# A nanobody against a Legionella HIT family hydrolase

A phenylalanine on a surface loop marked the binding site on this target, an Ap4A hydrolase-like HIT family hydrolase from Legionella. Around it lay other aromatic residues, two helical stretches and an aspartate on a strand. The binder was a nanobody, numbered here sequentially along its chain.

Target sequence: MSFIVDPRIVSTCIELGDWSLSRVFLKNNADYPWLILVPRVDNIQDLDQLPQELQHTLMDEISRLSTLVRDYFTPDKINVATLGNIVSQLHVHVVARFTNDRLWPHGIWQDVQPSPSREENTRQTLVEELRIRINSFIVPENQV

Starting nanobody: EVQLVESGGGLVQAGGSLRLSCVASGIDLFLNRMAWYRQPPGNERDWVATIVRTHVQYADSVKGRFTVSRDNAKNTLYLQMNSLEPEDTATYYCWDKANNIWGQGTLVTVSS

Folding the sequences together gives this model.
Amino acid sequence: MSFIVDPRIVSTCIELGDWSLSRVFLKNNADYPWLILVPRVDNIQDLDQLPQELQHTLMDEISRLSTLVRDYFTPDKINVATLGNIVSQLHVHVVARFTNDRLWPHGIWQDVQPSPSREENTRQTLVEELRIRINSFIVPENQV
Amino acid sequence: EVQLVESGGGLVQAGGSLRLSCVASGIDLFLNRMAWYRQPPGNERDWVATIVRTHVQYADSVKGRFTVSRDNAKNTLYLQMNSLEPEDTATYYCWDKANNIWGQGTLVTVSS
Repeated sequence: MSFIVDPRIVSTCIELGDWSLSRVFLKNNADYPWLILVPRVDNIQDLDQLPQELQHTLMDEISRLSTLVRDYFTPDKINVATLGNIVSQLHVHVVARFTNDRLWPHGIWQDVQPSPSREENTRQTLVEELRIRINSFIVPENQV
Repeated sequence: EVQLVESGGGLVQAGGSLRLSCVASGIDLFLNRMAWYRQPPGNERDWVATIVRTHVQYADSVKGRFTVSRDNAKNTLYLQMNSLEPEDTATYYCWDKANNIWGQGTLVTVSS
């Protein structure tokens, strides 16, 4: 029954909600608006290991999350990546990037410095607003 | 019509503080990505800080000394500048990314 997210993701992120395939997280890092999708499929490490129809579903969810991040944060770029060299469970990063952010133009995946935590009230406000947006959808009742 | 008007600049001794204001009209300050820039005499504009919703970023040179805030009821963006140094001497501008609109600037002079 229960899908288990790697403890290293759980300990560094705040869970926002579930979509059809993926669980959605916010990385606890004040430097970057950094979201993560974890497809709820056991024993999958890389994208090619998903059944093809789930690969398409995952891409739809990446696109949906990217639109949400663009609308909310107005970034200069969105970076999308899956790496898995430390946490092998398949997860996809969706990160809002600004041309003035600390590591521009480089990827943020290699940053070994401790991530600053968000101030509590700022974090609570952000999490509440993202949860509303993540969990809002219209379900057509007469789809056949 | 979109307008941004900066104020609060002046002469201050090193180690002192100033609070700059940017009053906006024609935009919703909370929803727009806003920034502070500064232009030292004879130099190009340098980025100081960005704010969008609750997300704020600072240039390394001002981290810990400068704080961006806003008052949504007054549609005003603030830059609190503490521990000022002579290198902070510049004309300070606020910027609205969506419309690419700048204010006229406010001069800050930090004397040694």

Nothing here was measured: all structures and affinities are computed predictions.

In the starting model, the nanobody's CDR2 lay against the target's Y72, F73 and F98, while R33 in CDR1 and K97 in CDR3 formed salt bridges with target D76. Framework residue W47 rested on target N100. Each step mutated the best design so far and was compared with it.

## 1. H55Y and Q57V

These CDR2 mutations were predicted to be tolerated, with no clear gain. Tyrosine kept the histidine's place among target Y32, P33, F73 and F98 and added a hydrogen bond to the backbone of target D31. Valine, shorter than glutamine, lost target F98 and only grazed A30 and D31. Binder K63 also gained a hydrogen bond to target S115. Gains and losses may have cancelled, and the starting design was retained.

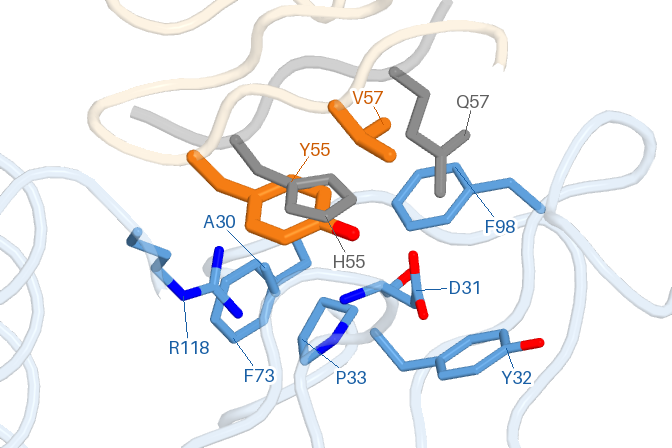
H55Y and Q57V near target D31, Y32, P33, F73 and F98, with old side chains in gray, new ones in orange and target residues in blue. Throughout, dashed lines are the polar contacts of just the one model drawn; some don't hold up in repeat predictions, and the text doesn't count them.

## 2. R33S

The predicted effect of R33S in CDR1 was strongly negative. Arginine had formed a salt bridge with target D76, hydrogen-bonded to the T74 backbone and lain against T74 and F98. Serine has neither the charge nor the reach for this, which probably explains why no reliable complex could be modelled. The mutation was discarded.

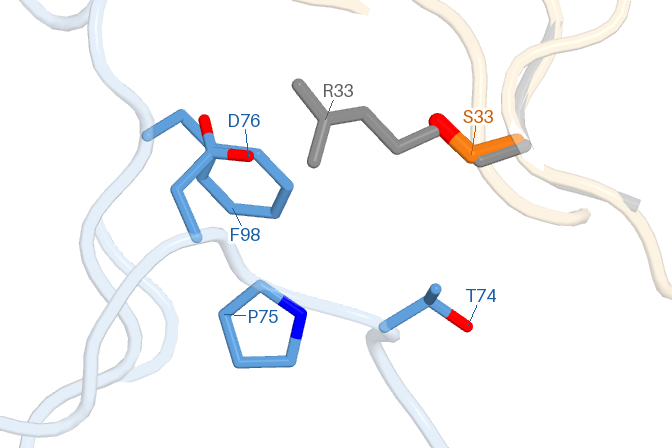
R33S, laid onto the earlier design's pose, with target T74, P75, D76 and F98.

## 3. V52A and H55F

With these CDR2 mutations, predicted affinity was higher. Alanine still touched target F73, and phenylalanine kept the histidine's contacts with target Y32, P33, F73 and F98. Binder T54 gained a hydrogen bond to target Y72 and binder K63 a salt bridge with target D31, while binder R53 lost its bond to the Y72 backbone.

A nonpolar ring plausibly suited this largely aromatic pocket, and a smaller neighbor may have let the loop settle, but the contributions could not be separated. Both were carried forward.

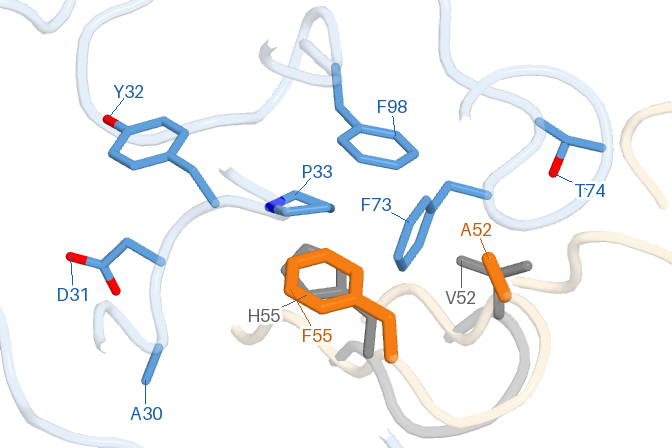
H55F and V52A with target Y32, P33, F73 and F98.

## 4. F55V

F55V was predicted to be severely damaging, and the model gave no dependable placement for the binder. Valine is hydrophobic but short and branched, so it probably could not span the pocket from target Y32 and P33 to F73 and F98. This single mutation suggested that size and shape mattered as well as hydrophobicity. F55 stayed.

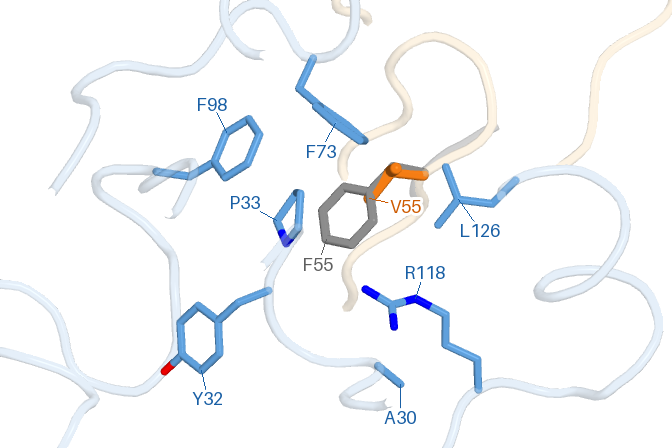
F55V, laid onto the earlier design's pose, with target Y32, P33, F73 and F98.

## 5. R33K and T54S

Predicted affinity was far lower for this conservative-looking pair, and the binding geometry became uncertain. Lysine keeps the positive charge but lacks the flat guanidinium group with which arginine can engage target D76 and the T74 backbone together. Serine removed a methyl group from a residue that had touched target T125 and hydrogen-bonded to Y72. Step 2 made the lost arginine the likelier cause, though T54S may have contributed. Neither was kept.

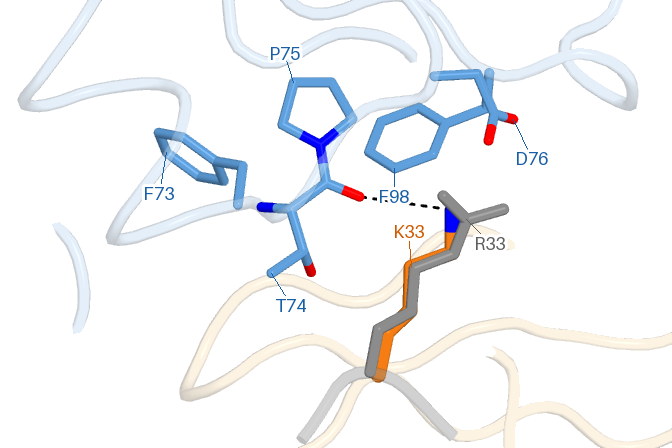
R33K with target T74, P75, D76 and F98.

## 6. F55W and Q57R

Together, these larger side chains left predicted affinity essentially unchanged. Tryptophan held the phenylalanine's contacts and extended to target L126. Glutamine had touched target F98 and hydrogen-bonded to the D31 backbone; arginine instead lay along target D31, N100 and D101, hydrogen-bonding to N100.

Possibly offsetting this, binder R33 lost its packing against target T74, and binder K63 came against the like-charged target R118. The pocket appeared to have room for a larger ring, but the step 3 design remained the best so far.

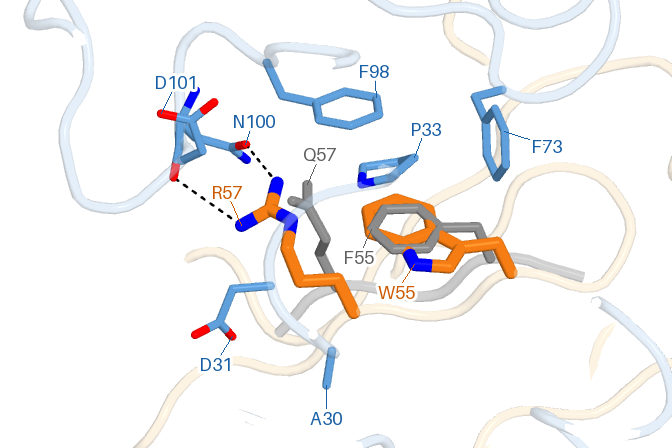
F55W and Q57R with target D31, P33, F73, F98, N100 and D101.

## 7. R33N and A52D

This pair had a sharply negative predicted effect and yielded no trustworthy complex. Neutral asparagine could not replace the arginine's salt bridge with target D76. Aspartate put a charge where alanine had met the ring of target F73, probably at a cost in desolvation. Either could have sufficed, and both were dropped.

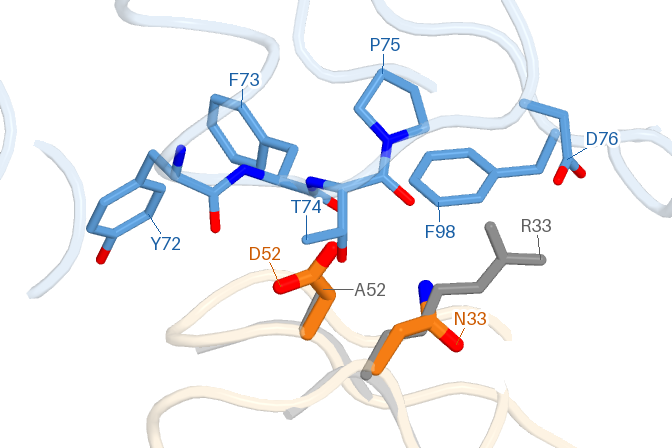
R33N and A52D, laid onto the earlier design's pose, with target F73, T74, D76 and F98.

## 8. Q57M

Q57M was predicted to be advantageous. Methionine gave up the glutamine's hydrogen bond to the backbone of target D31, kept the contact with F98 and extended along N100 and D101. Its flexible, nonpolar chain apparently fitted this loop well enough to outweigh the lost bond. Made alone, the mutation could be credited with the gain, and it joined the best design so far.

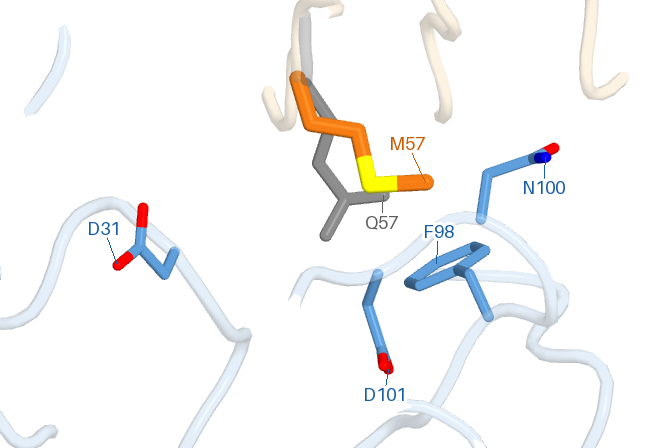
Q57M with target D31, F98, N100 and D101.

## 9. T54A and V56T

The predicted effect of these CDR2 mutations was positive. T54 had hydrogen-bonded to target Y72; alanine made such a bond through its backbone and nestled against the helical target residues T125 and L126. Position 56 only brushed target A30, whether valine or threonine. The contacts pointed to a closer fit at position 54, although neither mutation was tested alone. Both were adopted.

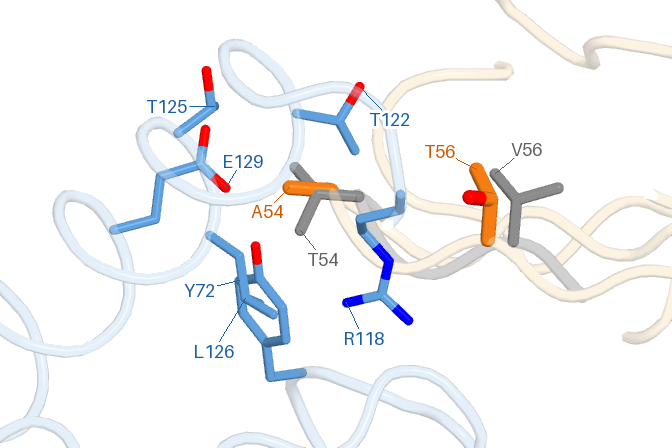
T54A and V56T with target Y72, T122, T125 and L126.

## 10. R53Y and F55E

These mutations were predicted to be highly damaging, leaving no convincing bound arrangement. Tyrosine replaced an arginine that had lain on target Y72, close to the like-charged R133. Glutamate replaced the ring among target Y32, P33, F73 and F98 with a charge poorly suited to such surroundings. Given step 4, F55E was the stronger suspect, and the effect of R53Y remained unknown. The pair was rejected.

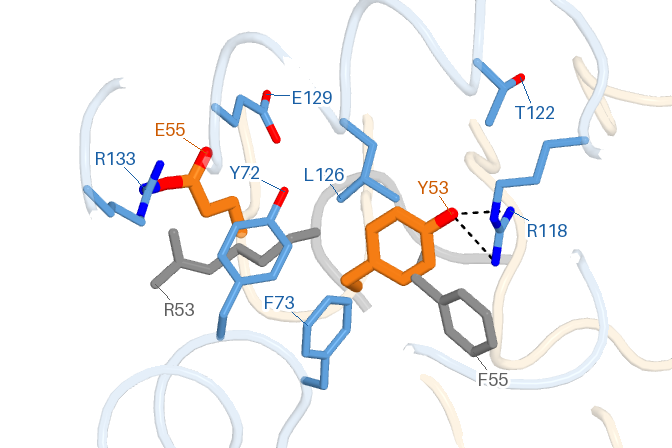
R53Y and F55E with target Y72, F73, L126 and R133.

## 11. F55Y and M57W

Predicted affinity was lower with this pair, and the binder shifted on the target. Tyrosine kept most of the phenylalanine's contacts and reached target A30 and L126, but left F98. Tryptophan touched target D31, F98 and D101 and hydrogen-bonded to the D31 backbone, but lost the methionine's contact with N100.

Binder N32 and R53 gained hydrogen bonds to the backbones of target D71 and Y72, respectively. However, binder A52 moved from target F73 to F98, and binder A54 lost target Y72 and T125. Since Y55 had been tolerated in step 1, the bulky W57, or the two rings together, may have displaced the loop. Neither was retained.

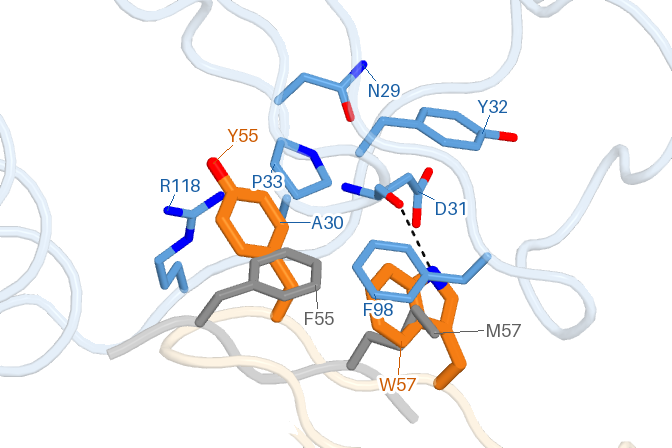
F55Y and M57W with target A30, D31, Y32, P33 and F98.

## 12. R53V and A54L

The predicted effect here was heavily negative, with no secure pose. Leucine probably crowded target T125 and L126, where alanine had fitted, and may have broken the backbone bond to Y72. Valine removed the arginine's contact with target Y72, and its branching may have constrained the loop. The causes could not be disentangled, and the step 9 design stood.

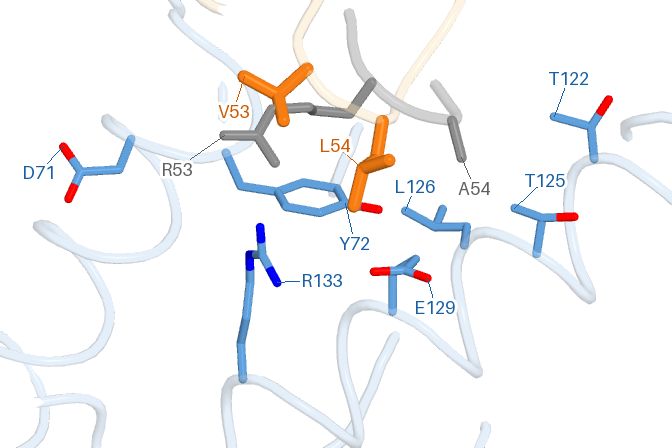
A54L and R53V with target Y72, T125, L126 and R133.

## 13. A52L and M57F

Predicted affinity was much lower after these enlargements, and the binder could not be placed reliably. Leucine may have been too large for the space beside target F73, which had accepted valine and alanine. Rigid phenylalanine may have followed target F98, N100 and D101 less well than methionine. Both explanations remained tentative, and both mutations were abandoned.

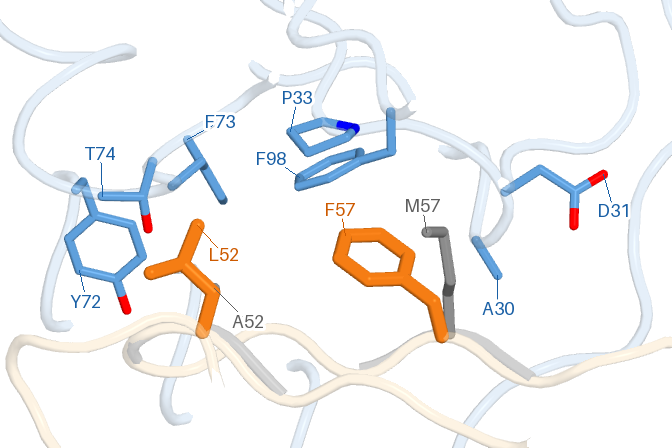
M57F and A52L, laid onto the earlier design's pose, with target P33, Y72, F73 and F98.

## 14. L29I and R53G

This pair was predicted to be advantageous. Position 29 in CDR1 had no consistent target contact before or after. Glycine at 53 gave up most of the arginine's contact with target Y72 but removed a positive charge near target R133. Binder L31 now met target Y72, and binder A52 gained F98.

Relief of repulsion may have helped. Because tyrosine and valine had also removed that charge in unsuccessful pairs, glycine's small size or flexibility may have mattered too. An indirect effect of L29I could not be excluded, and both were carried forward.

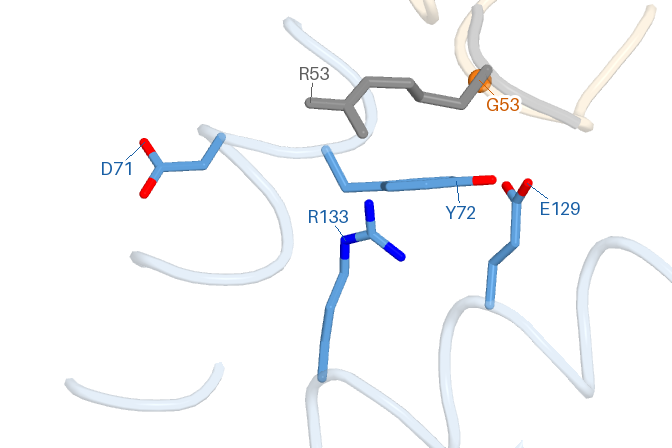
R53G with target D71, Y72, E129 and R133.

## 15. R33L

R33L was predicted to be very damaging, with no credible complex. Leucine might have offered nonpolar contact with target T74 and F98, but it could supply neither the salt bridge to D76 nor the hydrogen bond to the T74 backbone. Even in the improved design, these polar interactions appeared necessary, and R33 stayed.

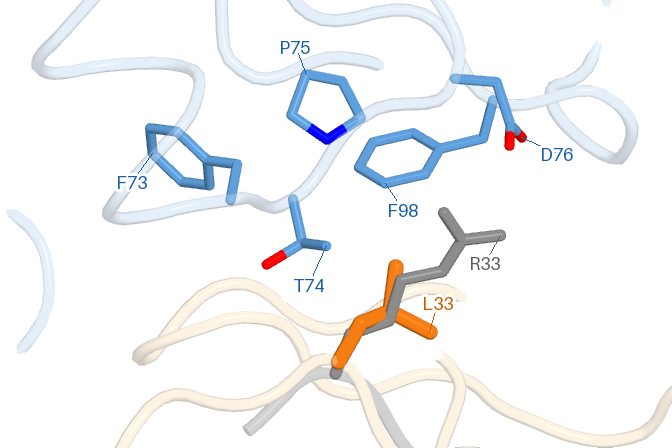
R33L with target T74, P75, D76 and F98.

## What the predictions favor

The best design overall came from step 14 and carried L29I, V52A, R53G, T54A, H55F, V56T and Q57M. Its predicted affinity was far higher than the starting nanobody's, and its interface was modelled with confidence.

Final nanobody: EVQLVESGGGLVQAGGSLRLSCVASGIDIFLNRMAWYRQPPGNERDWVATIAGAFTMYADSVKGRFTVSRDNAKNTLYLQMNSLEPEDTATYYCWDKANNIWGQGTLVTVSS

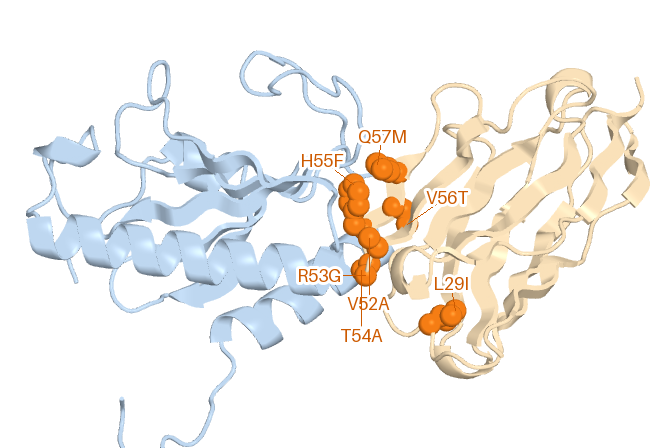
The whole final complex, with the target in pale blue, the binder in pale orange and side chains that differ from the start as orange spheres.

The predictions favor an interface carried by binder positions 33 and 55. Position 33 calls for arginine, linking target D76 with the T74 backbone; every design lacking it fared far worse. Position 55 calls for an aromatic ring among target Y32, P33, F73 and F98, with phenylalanine in the best design and other rings tolerated in some combinations.

Around these, the models prefer flexible methionine at 57 along target F98, N100 and D101. On evidence from paired mutations, they also prefer small residues in CDR2: alanine at 52 against target F73 and F98, glycine at 53, and alanine at 54 against target T125 and L126. Binder L31 and W47 add contacts with target Y72 and N100 but were never varied.

The clearest things to avoid are replacing R33 and losing the ring at 55. More tentatively, the predictions disfavor acidic residues at 52 or 55, bulk at 52 or 54, large rings at 57 and a positive charge beside target R133.